Reshaping a minibinder against a DUF2118 protein

The target, a DUF2118 domain-containing protein from Thermoprotei: MEKYNYPEVFVKGLHNGKYCIVQTNNEFYLIEKERLGRDVDRNKVYTNIIYEEILNYVDLVEARIQIDTIVVPEFTLDKKELKGIFVKKDTPLCLIEVKGIQPYVFIKEGDNIDEKDKIAYTITGKGEVRVTKSPCKGIVLLVINLPWEQPEKYILAVVSKDDAREIIIRKS

The starting binder, 73 residues long: DITIEDLADHFARKMYRQGRLDRDQEVETYTYTDSNGITYYVIVLYLEDGSYYTIYINIKTILLVKEIFHPAQ

Predicted structure:
Amino acid sequence: MEKYNYPEVFVKGLHNGKYCIVQTNNEFYLIEKERLGRDVDRNKVYTNIIYEEILNYVDLVEARIQIDTIVVPEFTLDKKELKGIFVKKDTPLCLIEVKGIQPYVFIKEGDNIDEKDKIAYTITGKGEVRVTKSPCKGIVLLVINLPWEQPEKYILAVVSKDDAREIIIRKS
Amino acid sequence: DITIEDLADHFARKMYRQGRLDRDQEVETYTYTDSNGITYYVIVLYLEDGSYYTIYINIKTILLVKEIFHPAQ
């Protein structure tokens, strides 16, 4: 029996989420927000948000992130260390839309992909499988499901390897 | 090639985002062939309260055929 750990998105500042990542001397620590000290520098704190709300911080026209962001692809409280992807405000994103009947997105946050890699499948009204290939190379930053759209839609965000910082987040 | 593990991850992630699953989801996967010879991927998603979902996917079409919720006892 396998366990699945889900992604979490942290954005700069204090927000309504339960968890924070605190940056001290180029080290990153996970802490519950209620345990933050009074003296914490808000410029060094990242709070989790509802994942899909990251769209409020994505400029869909200019294709860039509008706030310093840490994505944790496999968030869990059961490990001493977590891997994260740090991107700065105004980092360009390759935005990919996938929509159709029963879209299947098989890439995950943290994956390295190349141009023309198969990243998603949709099913046409005739029952045929259609393949989406990546238009860009980089690290998968966000996999955002918009199930209320008709037809169902995903927005995928890919960031250049040079623009992403892979970090280790230690449990405090 | 789409694996049962790919499909399990896809549906678990989607249903978690819909608020239907717990964090750190336990997942069971297997195949099942019915009396008509139709084979399905079967994905079981267990919740902490003892309830679970069973998802059937036709192995040839990759279409979700049935989703069943089993309440806790």

The binder's first helix lies across the target's Tyr4, Tyr6 and Tyr104, with the charged Glu52, Lys108, Glu109 and Glu152 nearby. The loop and strand after that helix follow the target's N-terminus, while a later loop reaches the target's Tyr104 and Ile123. Every structure and binding effect here is computed from models, and none is measured. We compare each design with the baseline, the best design so far.

1. If we put isoleucine in place of Val27 and glycine in place of Ile62, the binder is predicted to bind about as strongly. Strand position 27 keeps its backbone hydrogen bond to the target's Glu2. In the later loop, glycine gives up side-chain contact with the target's Tyr104 but still hydrogen-bonds to it. Backbone bonds need no particular side chain, which may explain the tolerance. We keep the starting baseline.

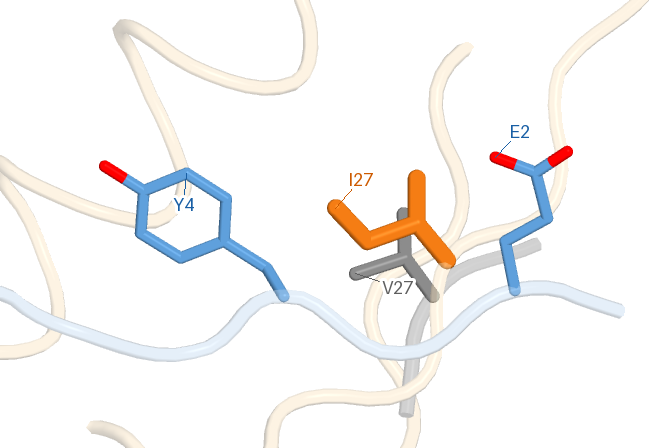
Isoleucine in place of Val27 beside the target's Glu2 and Tyr4, with the old side chain gray, the new one orange and target residues blue. Here and below, any dashes link polar atoms that lie close in one sampled model; the text counts only contacts that most of the models share.

2. Now for glutamate in place of Asp9, glutamine in place of Glu26 and aspartate in place of Glu28: predicted binding is much like the baseline's. On the helix, the longer acid makes the same salt bridge to the target's Lys108. On the strand, Gln26 still touches the target's Met1, and position 28 loses only a glancing contact. None of these changes is retained.

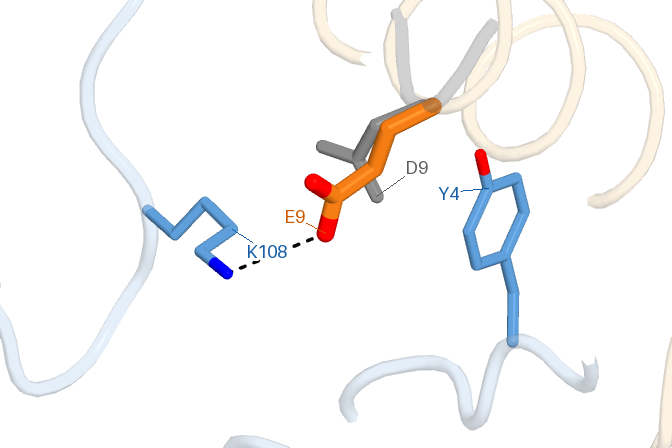
Glutamate in place of Asp9, with the target's Tyr4 and Lys108.

3. The computed verdict on glutamate in place of Asp9, tyrosine in place of His10 and valine in place of Thr54 is greatly improved binding. Tyr10 preserves histidine's hydrogen bond to the target's Pro103 backbone, spreads its larger ring onto the target's Val105 and Phe106, and adds a hydrogen bond to the target's Tyr154. Glu9 made little difference in the previous design, and Val54 sits on a strand away from the interface, so tyrosine is the likeliest cause, though it is not tested alone. All three changes enter the new baseline.

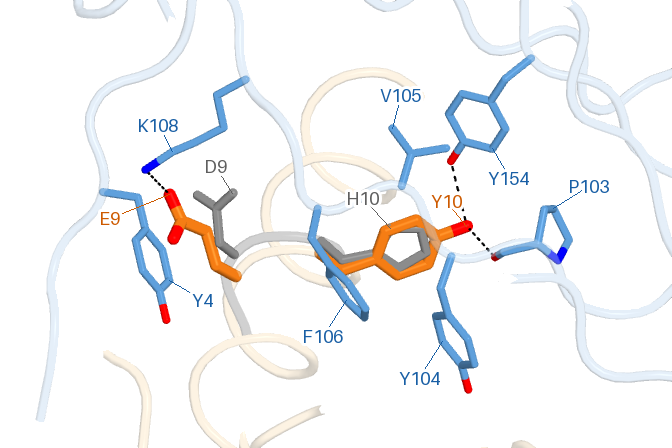
Tyrosine in place of His10 and glutamate in place of Asp9, with the target's Tyr4, Pro103 to Phe106, Lys108 and Tyr154.

4. With leucine in place of Ala8 and isoleucine in place of Arg17, both on the helix, predicted affinity falls sharply. The model cannot place this binder reliably, so we have only the old contacts to read. Arg17 forms salt bridges with the target's Glu52 and Glu109, which isoleucine cannot do. Ala8 just grazes the target's Tyr4, and leucine might crowd that spot. We discard both changes.

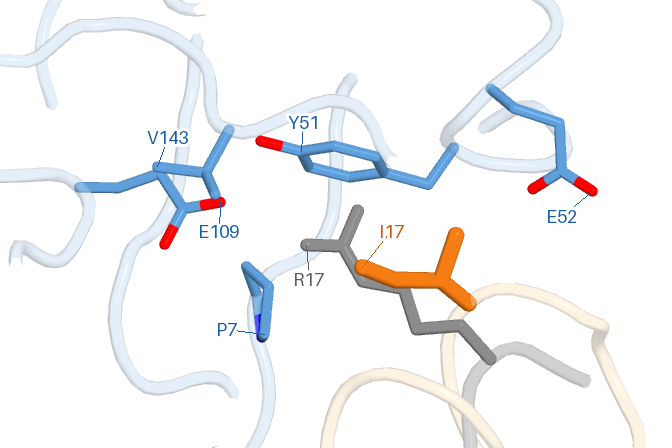
Isoleucine in place of Arg17, with the target's Tyr51, Glu52, Glu109 and Val143.

5. The sequence containing tyrosine in place of Asp22, tyrosine in place of Val27 and histidine in place of Leu63 is predicted to bind more loosely. Tyr22 hardly engages the target, Tyr27 touches more of its N-terminus, and His63 hydrogen-bonds to its Gly127 backbone. Meanwhile, the binder's Tyr10 slips off the target's Val105 and Phe106, which may outweigh those additions. The baseline stands.

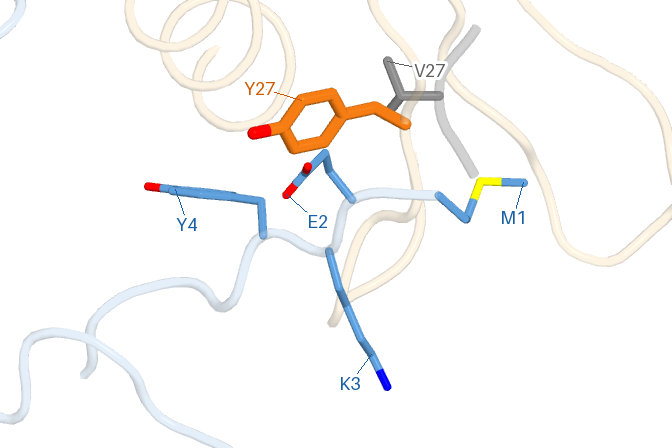
Tyrosine in place of Val27, with the target's Met1 to Tyr4.

6. If we put asparagine in place of Asp24 and leucine in place of Ile62, the binder is expected to bind more strongly. Leu62 keeps the backbone hydrogen bond to the target's Tyr104 but rests its side chain against the target's Ile123, a natural hydrophobic partner. Asn24 makes no lasting contact, though its loop neighbor Arg23 gains a salt bridge to the target's Glu2. Either change could be responsible, and both go into the baseline.

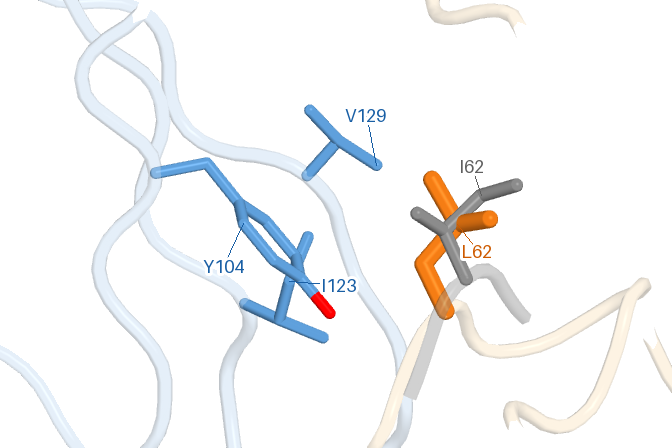
Leucine in place of Ile62, with the target's Tyr104, Ile123 and Val129.

7. Next come isoleucine in place of Arg23, methionine in place of Gln25 and methionine in place of Thr61: modelled binding stays about level. The loop after the helix trades polar bonds for nonpolar contacts, with Ile23 against the target's Phe75 and Met25 against its Tyr6. Met61 only brushes the surface. The exchange seems roughly even, and we keep the baseline.

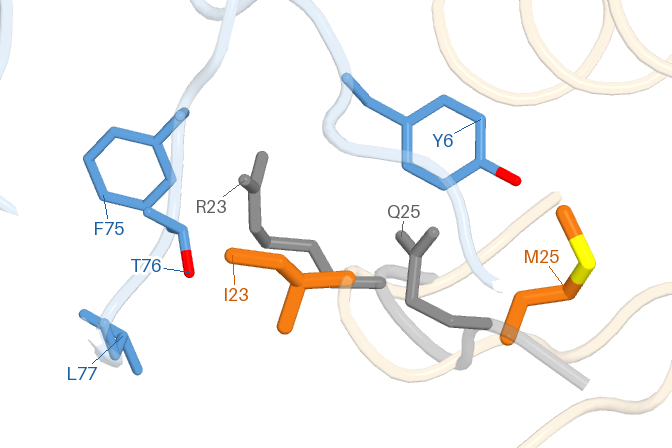
Isoleucine in place of Arg23 and methionine in place of Gln25, with the target's Tyr6, Phe75 and Leu77 and the old binder laid onto the new pose.

8. The predicted verdict on arginine in place of Glu9, lysine in place of Arg13 and phenylalanine in place of Leu62 is reduced binding. Reversing the charge at 9 moves its salt bridge from the target's Lys108 to its Glu2. Lys13 still pairs with the target's Glu109 but lacks arginine's hydrogen bond to the target's Asn5 backbone. Phe62 keeps leucine's contacts. The helix may fit less well, and we drop the changes.

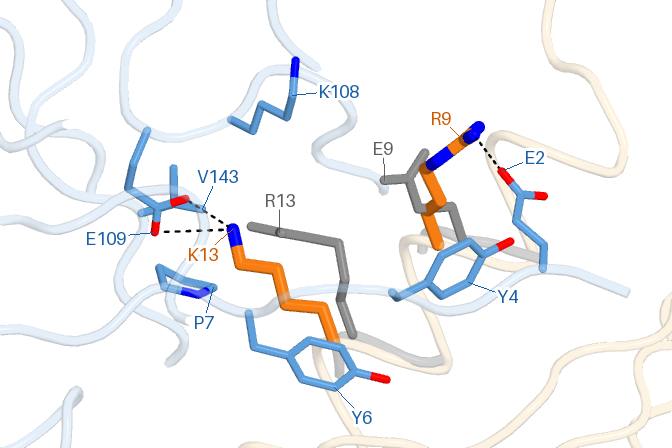
Lysine in place of Arg13 and arginine in place of Glu9, with the target's Glu2, Tyr6, Lys108 and Glu109.

9. With isoleucine in place of Tyr10, isoleucine in place of Ala12 and tyrosine in place of Leu62, affinity is expected to drop steeply. Ile10 still meets the target's Tyr104 to Phe106, but cannot hydrogen-bond to its Pro103 or Tyr154. Ile12 adds contact with the target's Tyr6, and Tyr62 leaves the target's Ile123 for other neighbors. Hydrophobic contact alone may be insufficient at 10, though three changes share the result. The baseline stays.

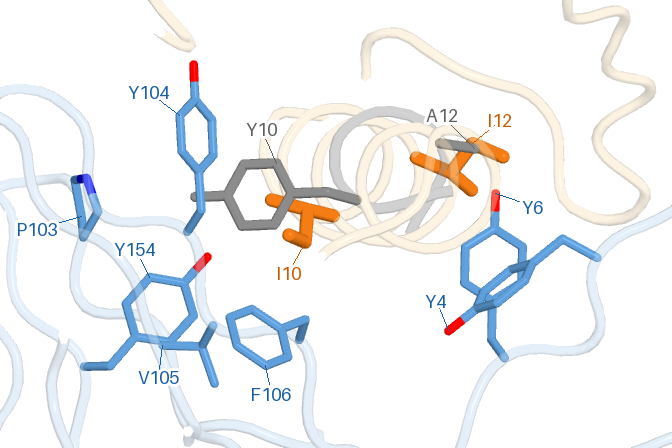
Isoleucine in place of both Tyr10 and Ala12, with the target's Tyr4, Tyr6, Pro103 to Phe106 and Tyr154.

10. The sequence containing tryptophan in place of Tyr41 and phenylalanine in place of Leu63 binds more loosely in the prediction. Strand position 41 stays clear of the target. Phe63 reaches beyond the target's Ile123 to its Ile101, Gln102 and Thr124, while the binder's Arg23 and Gln25 let go of the target's Glu2. The contacts offer no clear cause, and neither change is kept.

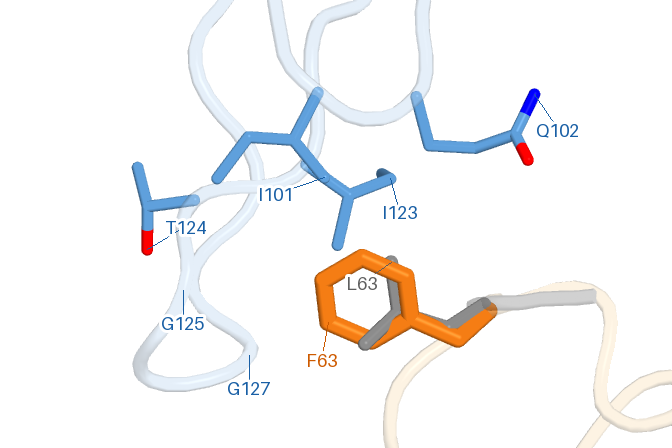
Phenylalanine in place of Leu63, with the target's Ile101, Gln102, Ile123 and Thr124.

11. If we put aspartate in place of Glu9 and tyrosine in place of Arg23, the binder is predicted to bind less strongly. The shorter acid still reaches the target's Lys108 but leaves its Tyr4. Tyr23 loses arginine's bonds to the target's Glu2 and Phe75 and merely skims its Lys3. Isoleucine was tolerated here with a nonpolar contact to compensate, which tyrosine seems to lack. We keep the baseline.

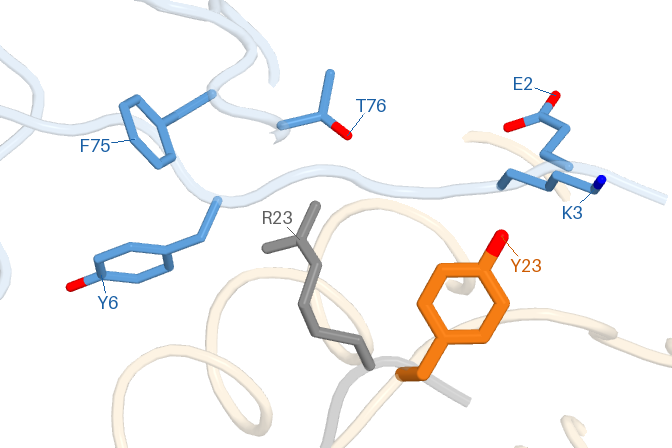
Tyrosine in place of Arg23, with the target's Glu2, Lys3 and Phe75.

12. Now for glutamate in place of Lys14, alanine in place of Val27 and valine in place of Leu62: predicted binding is far looser. No dependable bound structure emerges. On the helix, Lys14 pairs with the target's Glu152, so an acid there would plausibly be repelled. The other changes shorten side chains that touch the target's Tyr4 and Ile123. All three are set aside.

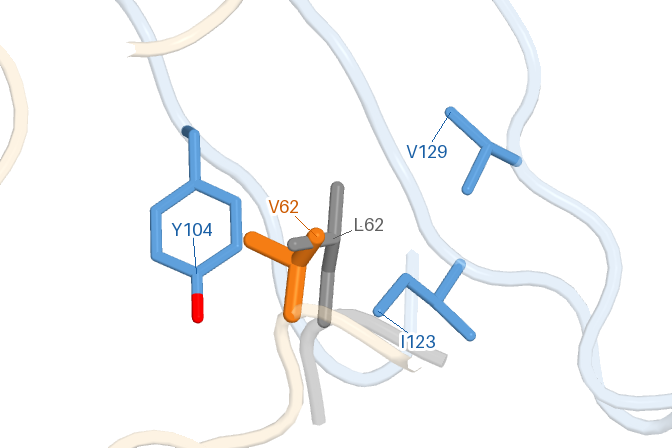
Valine in place of Leu62, with the target's Tyr104, Ile123 and Val129.

13. The modelled verdict on phenylalanine in place of both Ala8 and Tyr10 is greatly reduced binding. Phe10 keeps the ring but, lacking the hydroxyl, loses the hydrogen bonds to the target's Pro103 and Tyr154. That echoes Ile10 and suggests the hydroxyl matters. However, Phe8 now lies against the target's Glu2, and our other design with a larger residue at 8 also fared badly. The baseline is unchanged.

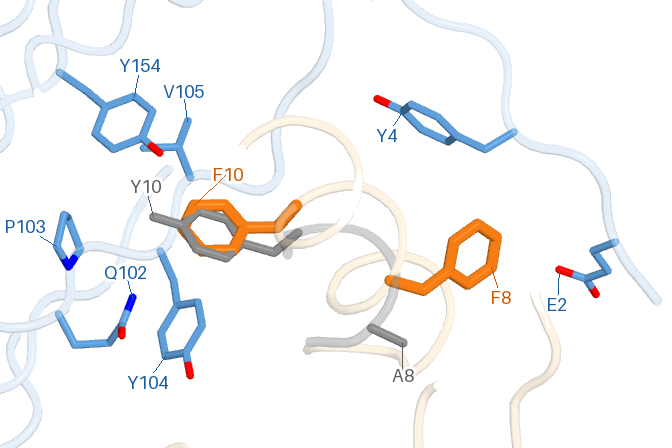
Phenylalanine in place of both Tyr10 and Ala8, with the target's Glu2, Pro103, Tyr104 and Tyr154.

14. With asparagine in place of Glu9, isoleucine in place of Arg23 and arginine in place of Gln25, predicted affinity stays roughly put. Asn9 still touches the target's Tyr4 but gives up the salt bridge to its Lys108, so that bridge appears dispensable. Ile23 settles against the target's Tyr6, while Arg25 finds no stable partner. We stay with the baseline.

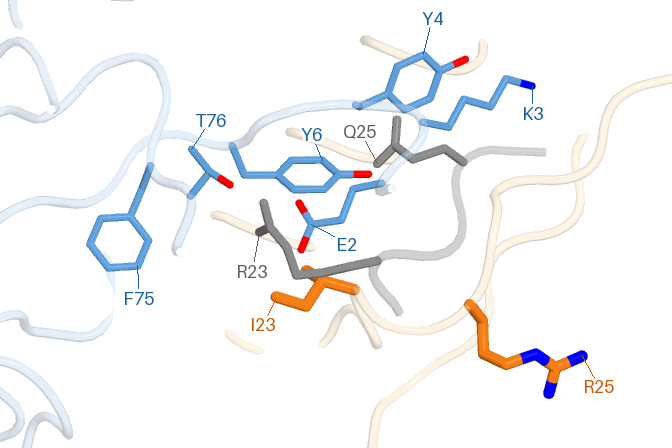
Isoleucine in place of Arg23 and arginine in place of Gln25, with the target's Glu2 to Tyr4, Tyr6 and Phe75.

15. The sequence containing arginine in place of Tyr16, glutamate in place of Leu62 and isoleucine in place of Leu63 is predicted to bind much more loosely. Its position on the target is uncertain. The helix loses a ring that lay against the target's Tyr6, and a charge replaces a leucine beside the target's hydrophobic Ile123. Either could be costly, as could altered branching at 63. We carry none forward.

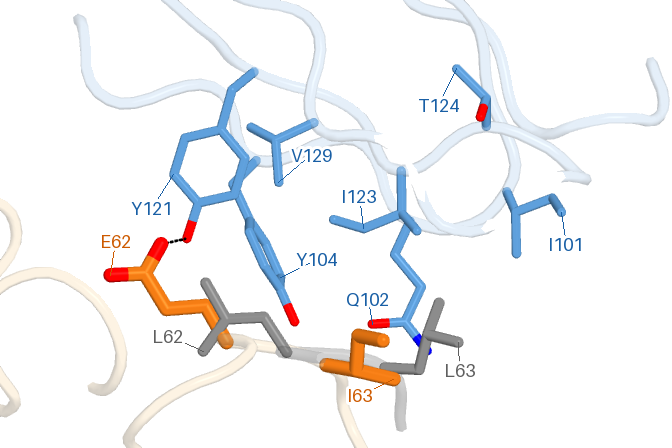
Isoleucine in place of Leu63 and glutamate in place of Leu62, with the target's Gln102, Tyr104 and Ile123.

16. If we put leucine in place of Met15 and serine in place of Gln25, the binder is expected to bind more strongly. Helix position 15 has no lasting target contact, and serine gives up glutamine's hydrogen bonds to the target's N-terminal backbone. Nearby, Asn24 now hydrogen-bonds to the target's Lys3 and Arg23 meets its Leu77. The loop may settle better, but the contacts do not clearly explain the gain. Both changes join the baseline.

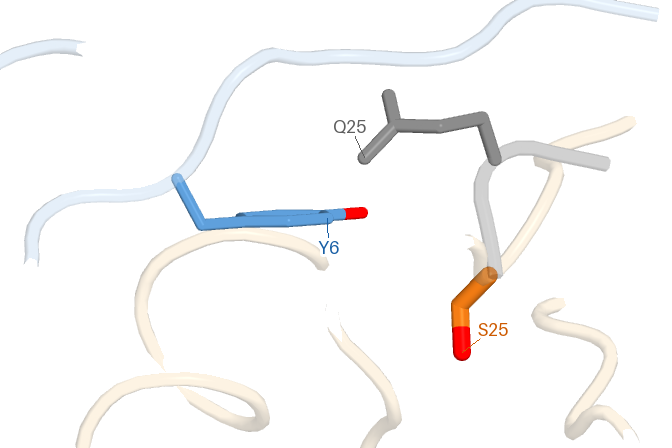
Serine in place of Gln25 beside the target's Tyr6, with the old binder laid onto the new pose.

This last design is the best overall, with a confidently modelled interface and far stronger predicted binding than the start. It carries Glu9, Tyr10, Leu15, Asn24, Ser25, Val54 and Leu62.

Its sequence: DITIEDLAEYFARKLYRQGRLDRNSEVETYTYTDSNGITYYVIVLYLEDGSYYVIYINIKTLLLVKEIFHPAQ

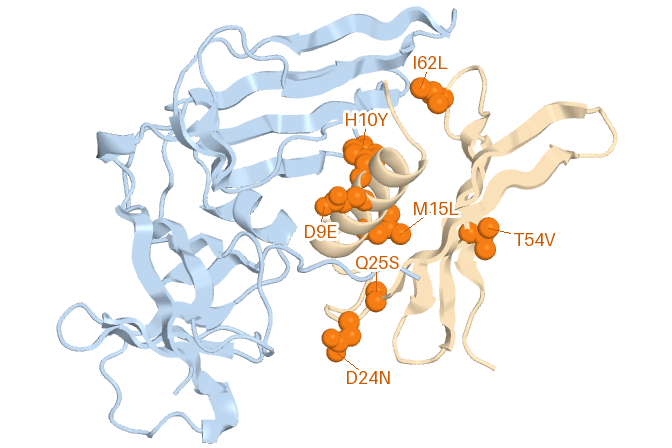
The final complex, with the target pale blue, the binder pale orange and side chains that differ from the start as orange spheres.

What does this target want? With every change tested in company, the answers are inferences. The predictions most clearly favor tyrosine at binder position 10, its ring against the target's Tyr104 to Phe106 and its hydroxyl available to the target's Pro103 and Tyr154. Along that helix, they favor positive side chains at 14 and 17, facing the target's Glu152 and Glu109, with Arg13 and Tyr16 against the target's Tyr6. Leucines at 62 and 63 suit the target's Ile123, and Val27 pairs through its backbone with the target's Glu2. Positions 9, 23 and 25 allow more variety.

The predictions disfavor designs that strip the hydroxyl from position 10, enlarge Ala8, remove the positive charge at 14 or 17, put an acid at 62, or put rings at 62 or 63.